Side-chain changes in a minibinder against topoisomerase II

The binder covered a β-sheet face of topoisomerase II, where leucine and methionine side chains lay among polar ones, bordered by loops rich in aspartate and glutamate.

Target sequence: MRMTASLLMANPRDEEEDDMALLCCHGTAGEMFLMTRFPDEEELEITLGEEPYLLRDLKVTLSAKRLLVEVAARDADVFGGDDVLEIEHASDGADRAEIEETLRILLAGVGTLEIN

The 74-residue starting binder: STGLQKKQLMALFRKISKAVEEYAKNNGINLTKREKATAEFLYYMHLFRQNPPSEATSFTPEEVLKKFEEFVAQ

Predicted structure:
């Protein structure tokens, strides 16, 4: 599945929401993608449509123009049957640093992060 | 998508968070932090499906609560 980000924002620690880590993406076609995790959780919540999923064993790849989210085959329902979501983005260097930090927190102990 | 800024998004999340807290309090519902966060984001997505971004981010706290109550009642 593919989307183009009109907004890609991250908060590594939301103090008003019990230190929740958040990545939120609005797509140019009206898509919305969300990843959240609390510090004491051992799964992260992913939502691309109307149904949230608590997942583990995912791989995320962040590059200058792409964010790839790969889930285990058993979890492909999160992306409507695909096991990969590709997000095209144009985040600048400062935003990318915050996104990378947030992804590190989101994936700690539950997935892998590759930075290209 | 034009007009949507990180600041406006965070302000909307705060209004939604307060609406979920107030709804839970008024109805005697104990929510875990995960259940609260899930409700907030499902409602956030619902708002953007039903409204242009400029309208969704401009609702007053009172309007957000009323719309949340209607959302839950469905």
């Amino acid at each position: 599945m593919r989307m183009t980000a009109s907004l890609l924002m991250a908060n590594p620690r939301d103090e008003e929401e019990d230190d929740m880590a958040l990545l939120c993406c609005h797509g140019t076609a009206g898509e919305m993608f969300l990843m959240t995790r609390f510090p004491d959780e051992e799964e992260l919540e992913i939502t691309l449509g109307e149904e949230p999923y608590l997942l583990r064993d995912l791989k995320v790849t962040l590059s200058a123009k792409r964010l790839l989210v790969e889930v285990a085959a058993r979890d492909a329902d999160v992306f409507g049957g695909d096991d990969v979501l590709e997000i095209e983005h144009a985040s600048d260097g400062a935003d990318r640093a915050e996104i990378e930090e947030t992804l590190r927190i989101l994936l700690a102990g539950v997935g892998t992060l590759e930075i290209n | 998508s034009t007009g949507l800024q990180k600041k406006q998004l965070m302000a909307l999340f705060r209004k939604i968070s307060k609406a979920v807290e107030e709804y839970a309090k008024n109805n005697g519902i104990n929510l875990t932090k995960r259940e609260k966060a899930t409700a907030e984001f499902l409602y956030y997505m619902h708002l953007f499906r039903q409204n242009p971004p400029s309208e969704a981010t401009s609702f007053t706290p009172e309007e957000v609560l009323k719309k949340f109550e209607e959302f839950v009642a469905q």

The structures and binding effects described here, however plausible, were computed rather than measured.

Two binder helices formed most of the interface. Helix 1 ran from the target's L7 and M9 to its acidic loop at D14 to E17, and helix 2 crossed the sheet from the target's F38 to its H26. Each mutant was made from the template, meaning the best design up to that point. Changed residues always belong to the binder, and the partners they touch to the target.

The first mutant carried S17D, replacing a helix 1 serine that hydrogen-bonded to the target's E17. Modelled binding held steady. The aspartate put a negative charge beside that glutamate, apparently at little cost, perhaps because a loop side chain can turn toward solvent. Like any tie, this left the template as it was.

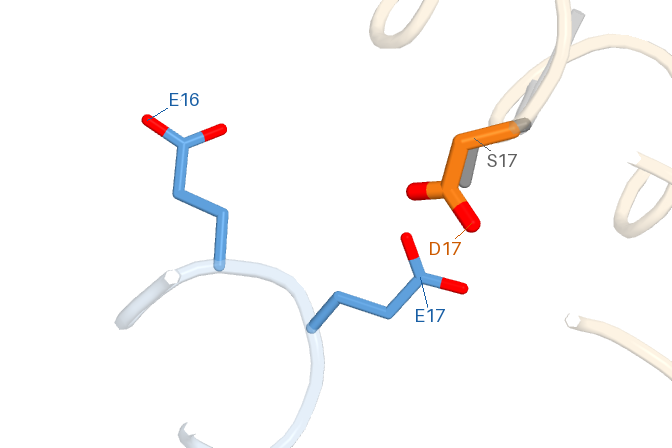
S17D beside the target's E16 and E17, with the old side chain gray, the new one orange and target residues blue. In every panel, a dashed line is a polar contact in that particular model; the description keeps to bonds found in a majority of the models.

R34K and M45S came together in helix 2. R34 had formed salt bridges with the target's E41 and E45, hydrogen-bonded to T36 and leaned on F38, while M45 rested against the target's M32 and T47. The predicted effect on binding was a reduction. The lysine paired with the target's E43 instead, and the serine hydrogen-bonded to the backbone of G49. Either the lost polar network or the lost packing could have been responsible.

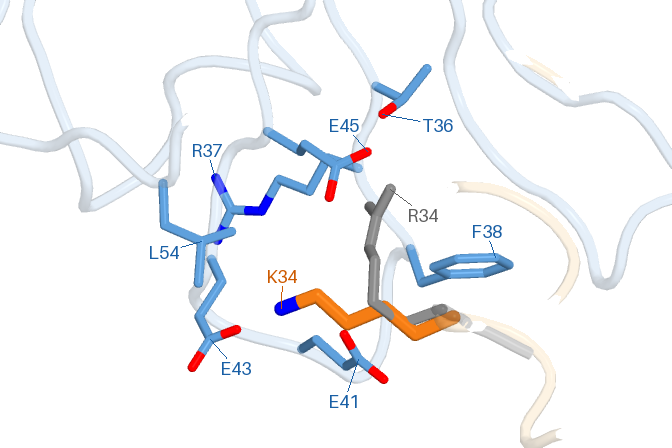
R34K among the target's T36, F38, E41, E43 and E45.

R34K was then combined with M45V, replacing the same networked arginine and sheet-facing methionine. Introducing the pair decreased the computed affinity. The valine touched the target's M32 and E50, but the lysine only lay against L54, and the binder's T38 came off the target's P52. The missing salt bridges were a plausible cause, though the two changes were not separated.

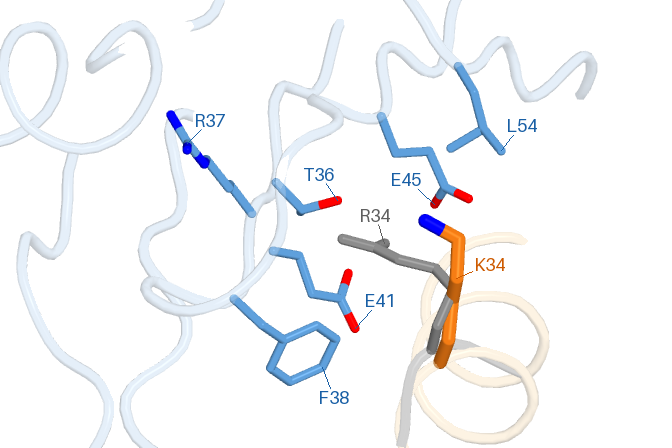
R34K in the mutant also carrying M45V, with the target's F38, E41, E45 and L54.

R34K alone exchanged the arginine that reached the target's T36, F38, E41 and E45. Under this change, predicted affinity went down sharply. The lysine kept F38 and E41 but lost T36 and E45. The binder's T38 also lost its hydrogen bond to E45, and its F13 and A37 lost packing, although its K6 gained contacts. Charge alone was evidently insufficient, probably because an amine cannot bridge several partners as a broad guanidinium can. The contacts did not explain why the double mutants suffered less.

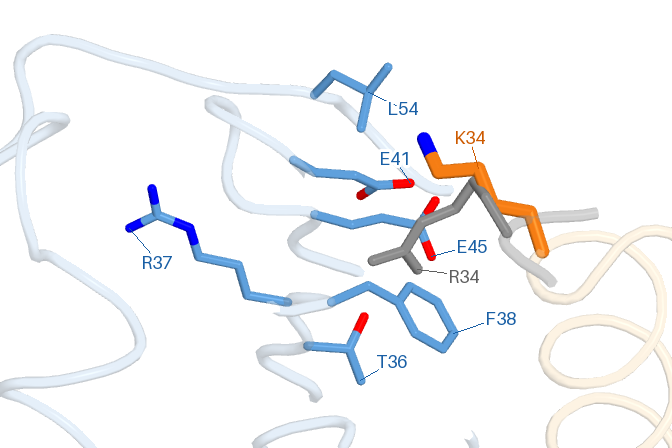
R34K alone, with the target's T36, F38, E41 and E45.

In helix 1, R14N replaced an arginine salt-bridged to the target's D14 and E16. This mutant was expected to equal the template in binding. The asparagine hydrogen-bonded to E16, and the binder's M10 gained contact with the target's L22. Those loop salt bridges may have been worth little, as is common for ion pairs in water.

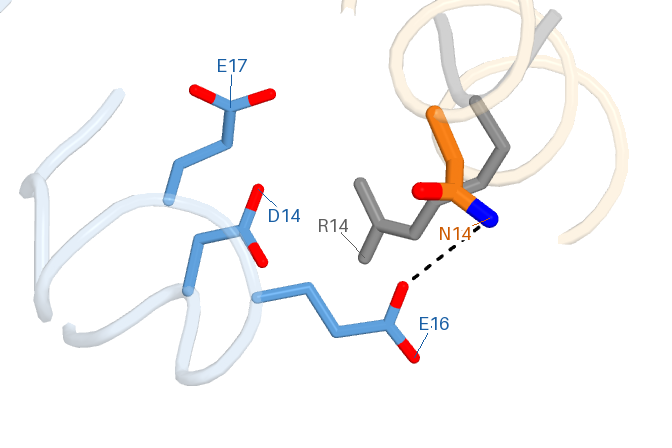
R14N near the target's D14, E16 and E17.

K33R and R34I changed adjacent residues. K33 had lain against the target's D18 and F38 and paired with D40, while R34 held its network around the target's E41 and E45. In the model, binding stayed level. The new arginine formed salt bridges with D18, D40 and E41, the isoleucine sat against F38 and E41, and helix 1 gained some packing. An arginine at 33 may have compensated for the one lost at 34, but neither change was tested alone.

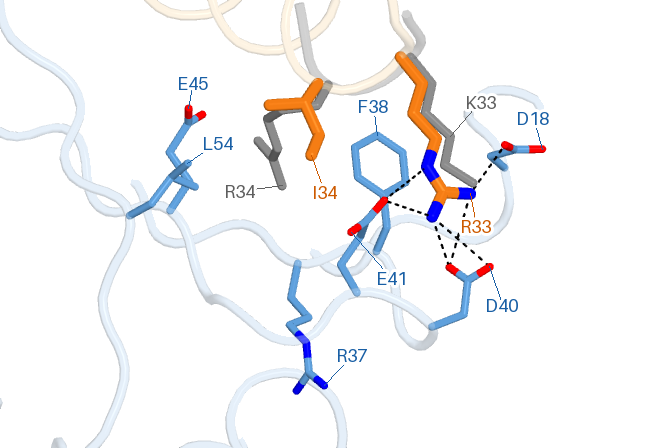
K33R and R34I with the target's D18, F38, D40, E41 and E45.

F41N, in the middle of helix 2, replaced a ring that covered the target's M20, L22, L34 and T36. Judged against the template, the predicted effect on binding was an improvement. The asparagine still touched L34 and now hydrogen-bonded to the target's T36 and E45, while the binder's Y44 lost contact with M32. Although this patch looked hydrophobic, it held a hydroxyl and a carboxylate, which an amide probably satisfied better than a ring did. This mutant became the template.

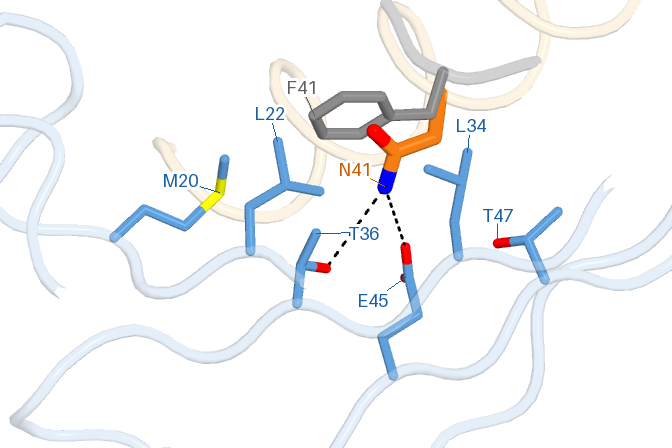
F41N over the target's M20, L22, L34, T36, E45 and T47.

M45V was next paired with P53F. In this template M45 touched the target's M32, L34, T47, L48 and G49, whereas P53, in helix 3, had no persistent partner. Introducing both increased the predicted affinity, and both were carried forward. The valine sat on M32 and G49, and the phenylalanine found no lasting contact. The binder's Y44 regained M32, its Q5 and K6 picked up the target's L7 and N11 respectively, and its L4 left H26. The smaller valine may have let the helices settle differently, or replacing proline may have altered the binder's fold, so the credit belonged to the pair.

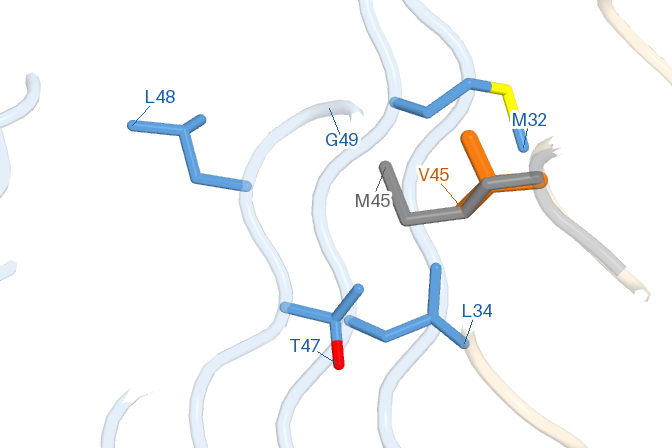
M45V with the target's M32, L34, T47, L48 and G49.

T2R and A37F followed. T2, in the N-terminal loop, had hydrogen-bonded to the target's D95 through both backbone and side chain, and A37 in helix 2 sat against the target's F38. With these changes, computed affinity went down. The arginine only grazed the target's S6 and D95. The phenylalanine spread over E17, M20, T36 and F38, but the binder's N41 traded its hydrogen bond to T36 for one to T47, and its T38 lost packing against E45. The ring may have crowded that polar cluster.

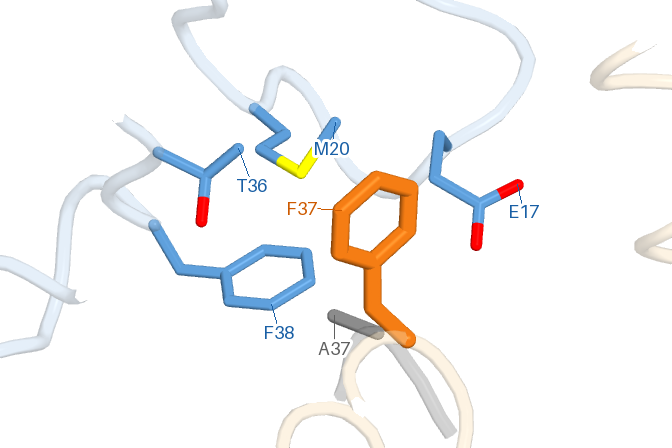
A37F among the target's E17, M20, T36 and F38.

T2R was then made alone, again replacing the threonine on the target's D95. The mutant was expected to match the template in binding. The arginine formed a salt bridge with D95, seemingly a fair exchange for the hydrogen bonds. That pointed to A37F as the likely source of the preceding loss.

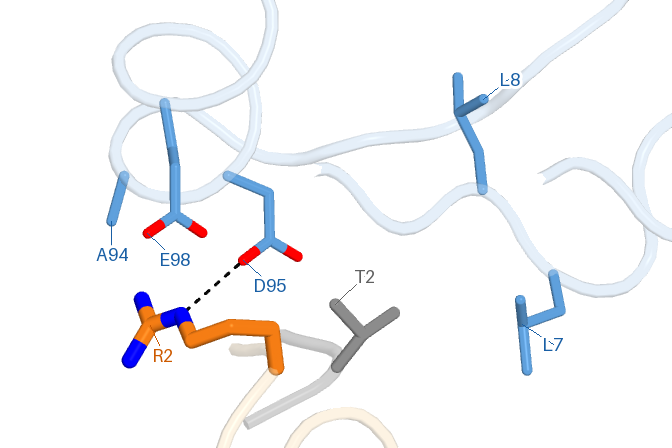
T2R near the target's L7, D95 and E98.

R49V, late in helix 2, replaced an arginine that lay along the target's E50 and paired with its charge. Modelled binding held steady. The valine made no consistent contact, which suggested that this peripheral salt bridge contributed little.

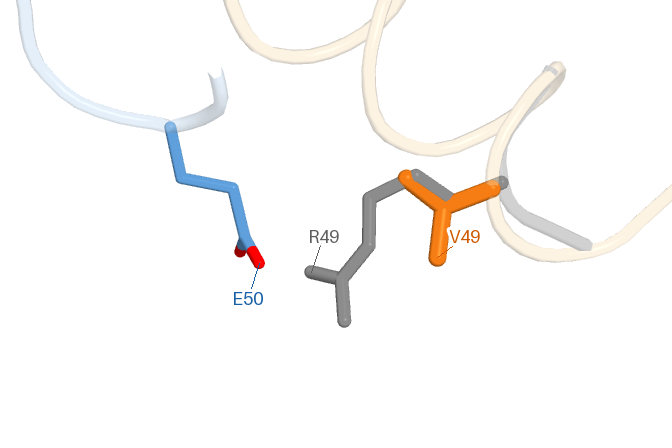
R49V beside the target's E50.

M10R and T38S altered one residue in each interface helix. M10 had rested on the target's M9 and N11, while T38 hydrogen-bonded to the target's E45 and fitted against both E45 and P52. The computed effect on binding was a reduction. The arginine reached the target's E98 and the backbone of A10, and the binder's K6 lost its own hold on A10 and N11. The serine kept the hydrogen bond but lost the packing. Competition between neighbouring cations, the missing methyl group, or both could have explained the drop.

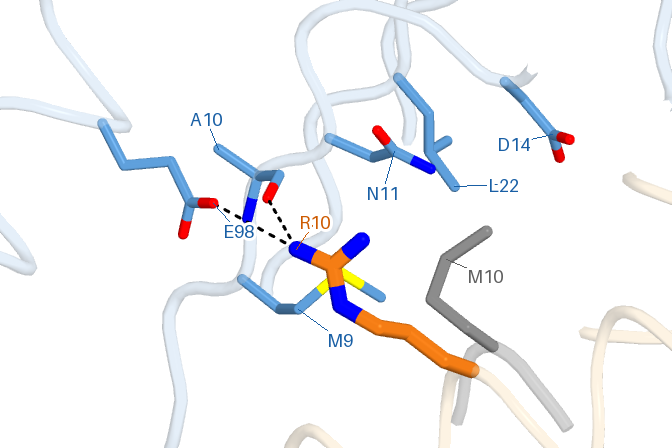
M10R with the target's M9, A10, N11 and E98.

R14K came with Y44I. R14 had paired with the target's D14 and E16, and Y44 in helix 2 covered the target's C24, H26, M32 and L34, with a hydrogen bond to H26. Introducing the two left predicted affinity about unchanged. The lysine only brushed E16, the isoleucine kept M32 and L34, and the binder's K6 switched its salt bridge from E98 to D95. Nonpolar cover of M32 and L34 may have been enough at position 44, though the shifts in helix 1 could have masked a loss.

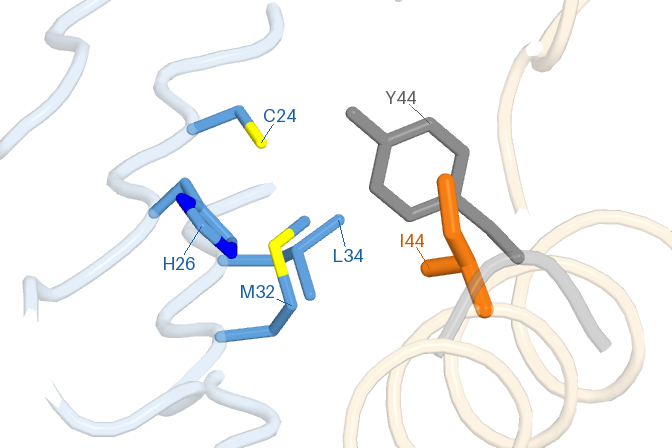
Y44I over the target's C24, H26, M32 and L34.

Y43F removed the hydroxyl from a helix 2 tyrosine that had no regular partner on the target. Under this change, modelled affinity stayed about the same. The phenylalanine also remained out of the interface, the likely reason. The binder's R49 moved from the target's E50 to the backbone of L48, again suggesting that its salt bridge was dispensable.

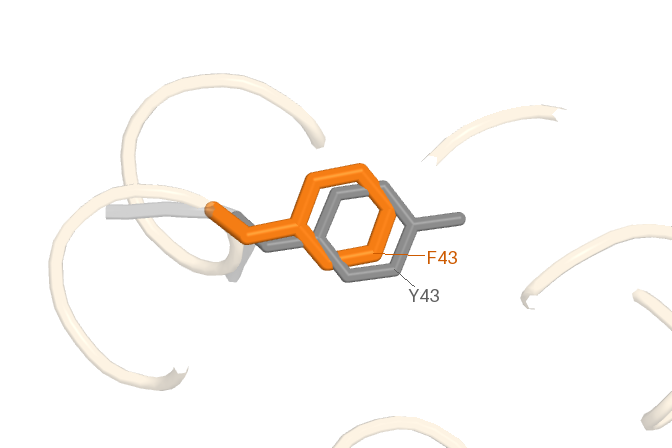
Y43F, with no target residue near enough to be drawn.

K36N replaced a helix 2 lysine salt-bridged to the target's E17. The mutant was expected to bind about as well as the template. The asparagine made no sustained contact, so here, as at binder positions 14 and 17, a link to this acidic loop appeared to matter little.

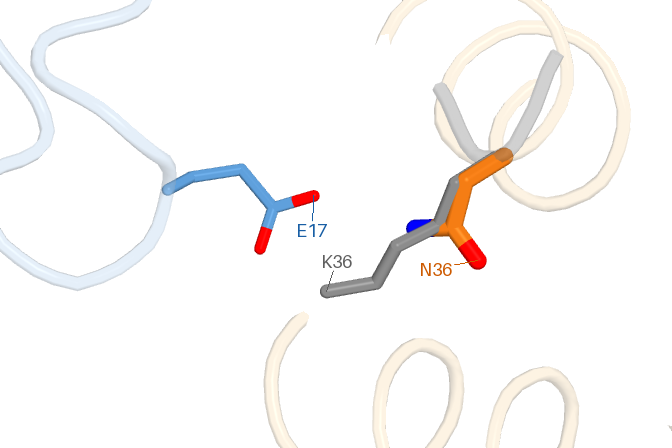
K36N near the target's E17.

R34D reversed the charge of an arginine that, in this template, paired with the target's E41 and touched L54. Predicted binding dropped. The aspartate lay against the target's F38, close to the carboxylate of E41, so an attraction had probably become a repulsion.

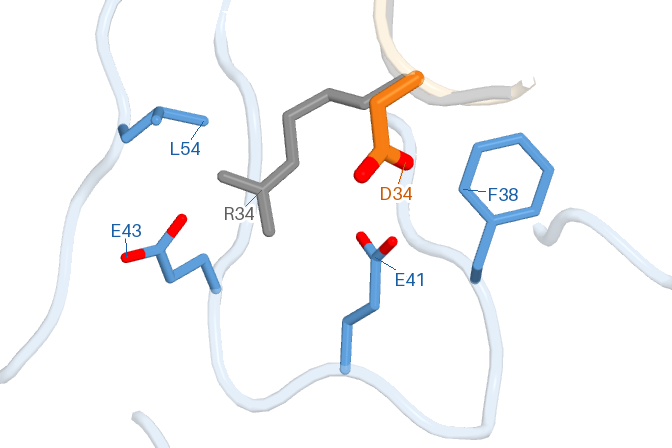
R34D with the target's F38, E41, E43 and L54.

R34Y and L42K replaced that same arginine and a helix 2 leucine resting on the target's E50. The modelled effect on binding was a reduction. The tyrosine lay on the target's F38 and E41 and hydrogen-bonded to D40, while the lysine touched E50 and P52 without forming a salt bridge. The binder's T38 and R49 both lost packing. Giving up the ion pair with E41 was a plausible cause, but L42K could have shared the blame.

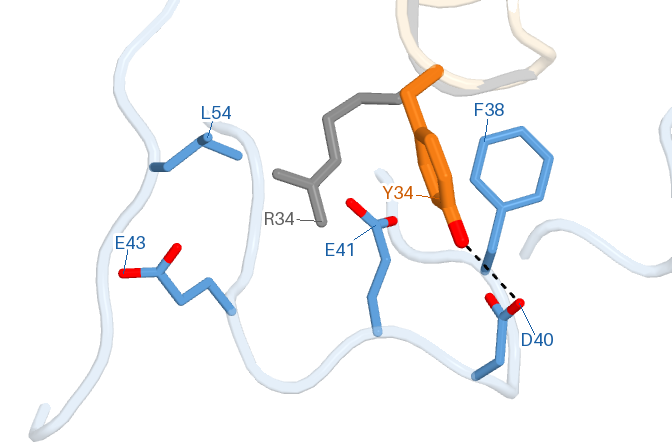
R34Y with the target's F38, D40, E41, E43 and L54.

The best design overall carried F41N, M45V and P53F. It was predicted to bind far better than the starting binder, and its interface was modelled with confidence.

Its sequence: STGLQKKQLMALFRKISKAVEEYAKNNGINLTKREKATAENLYYVHLFRQNPFSEATSFTPEEVLKKFEEFVAQ

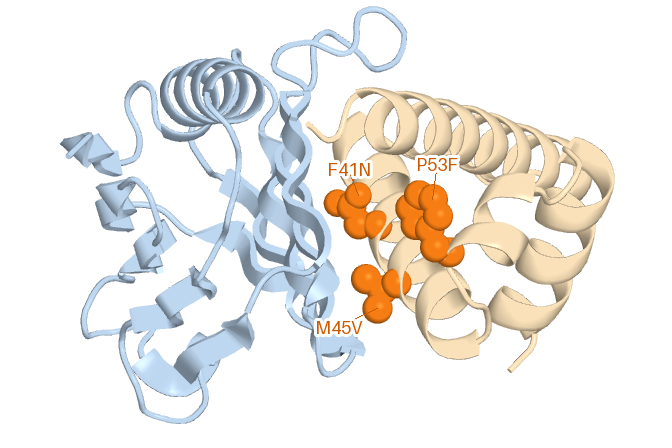
The whole final complex, with the target pale blue, the binder pale orange and the side chains from F41N, M45V and P53F as orange spheres.

Taken together, the predictions favored a binder anchored through helix 2, with polar groups matched to the target's T36, E41 and E45. They preferred asparagine to phenylalanine at binder position 41, and arginine at 34, whose replacement was tolerated only as isoleucine with an arginine at 33. Around these, a small residue at 37 seemed best, along with threonine at 38 and methionine at 10, though those two were only changed together. Valine at 45 was favored in company with phenylalanine at 53, and either tyrosine or isoleucine appeared to serve at 44, over the target's M32 and L34. Binder positions 2, 14, 17, 36, 43 and 49 accepted the substitutions tried. The predictions argued against lysine or aspartate at 34 and a bulky ring at 37, and gave no support to adding positive charge simply because the target is acidic.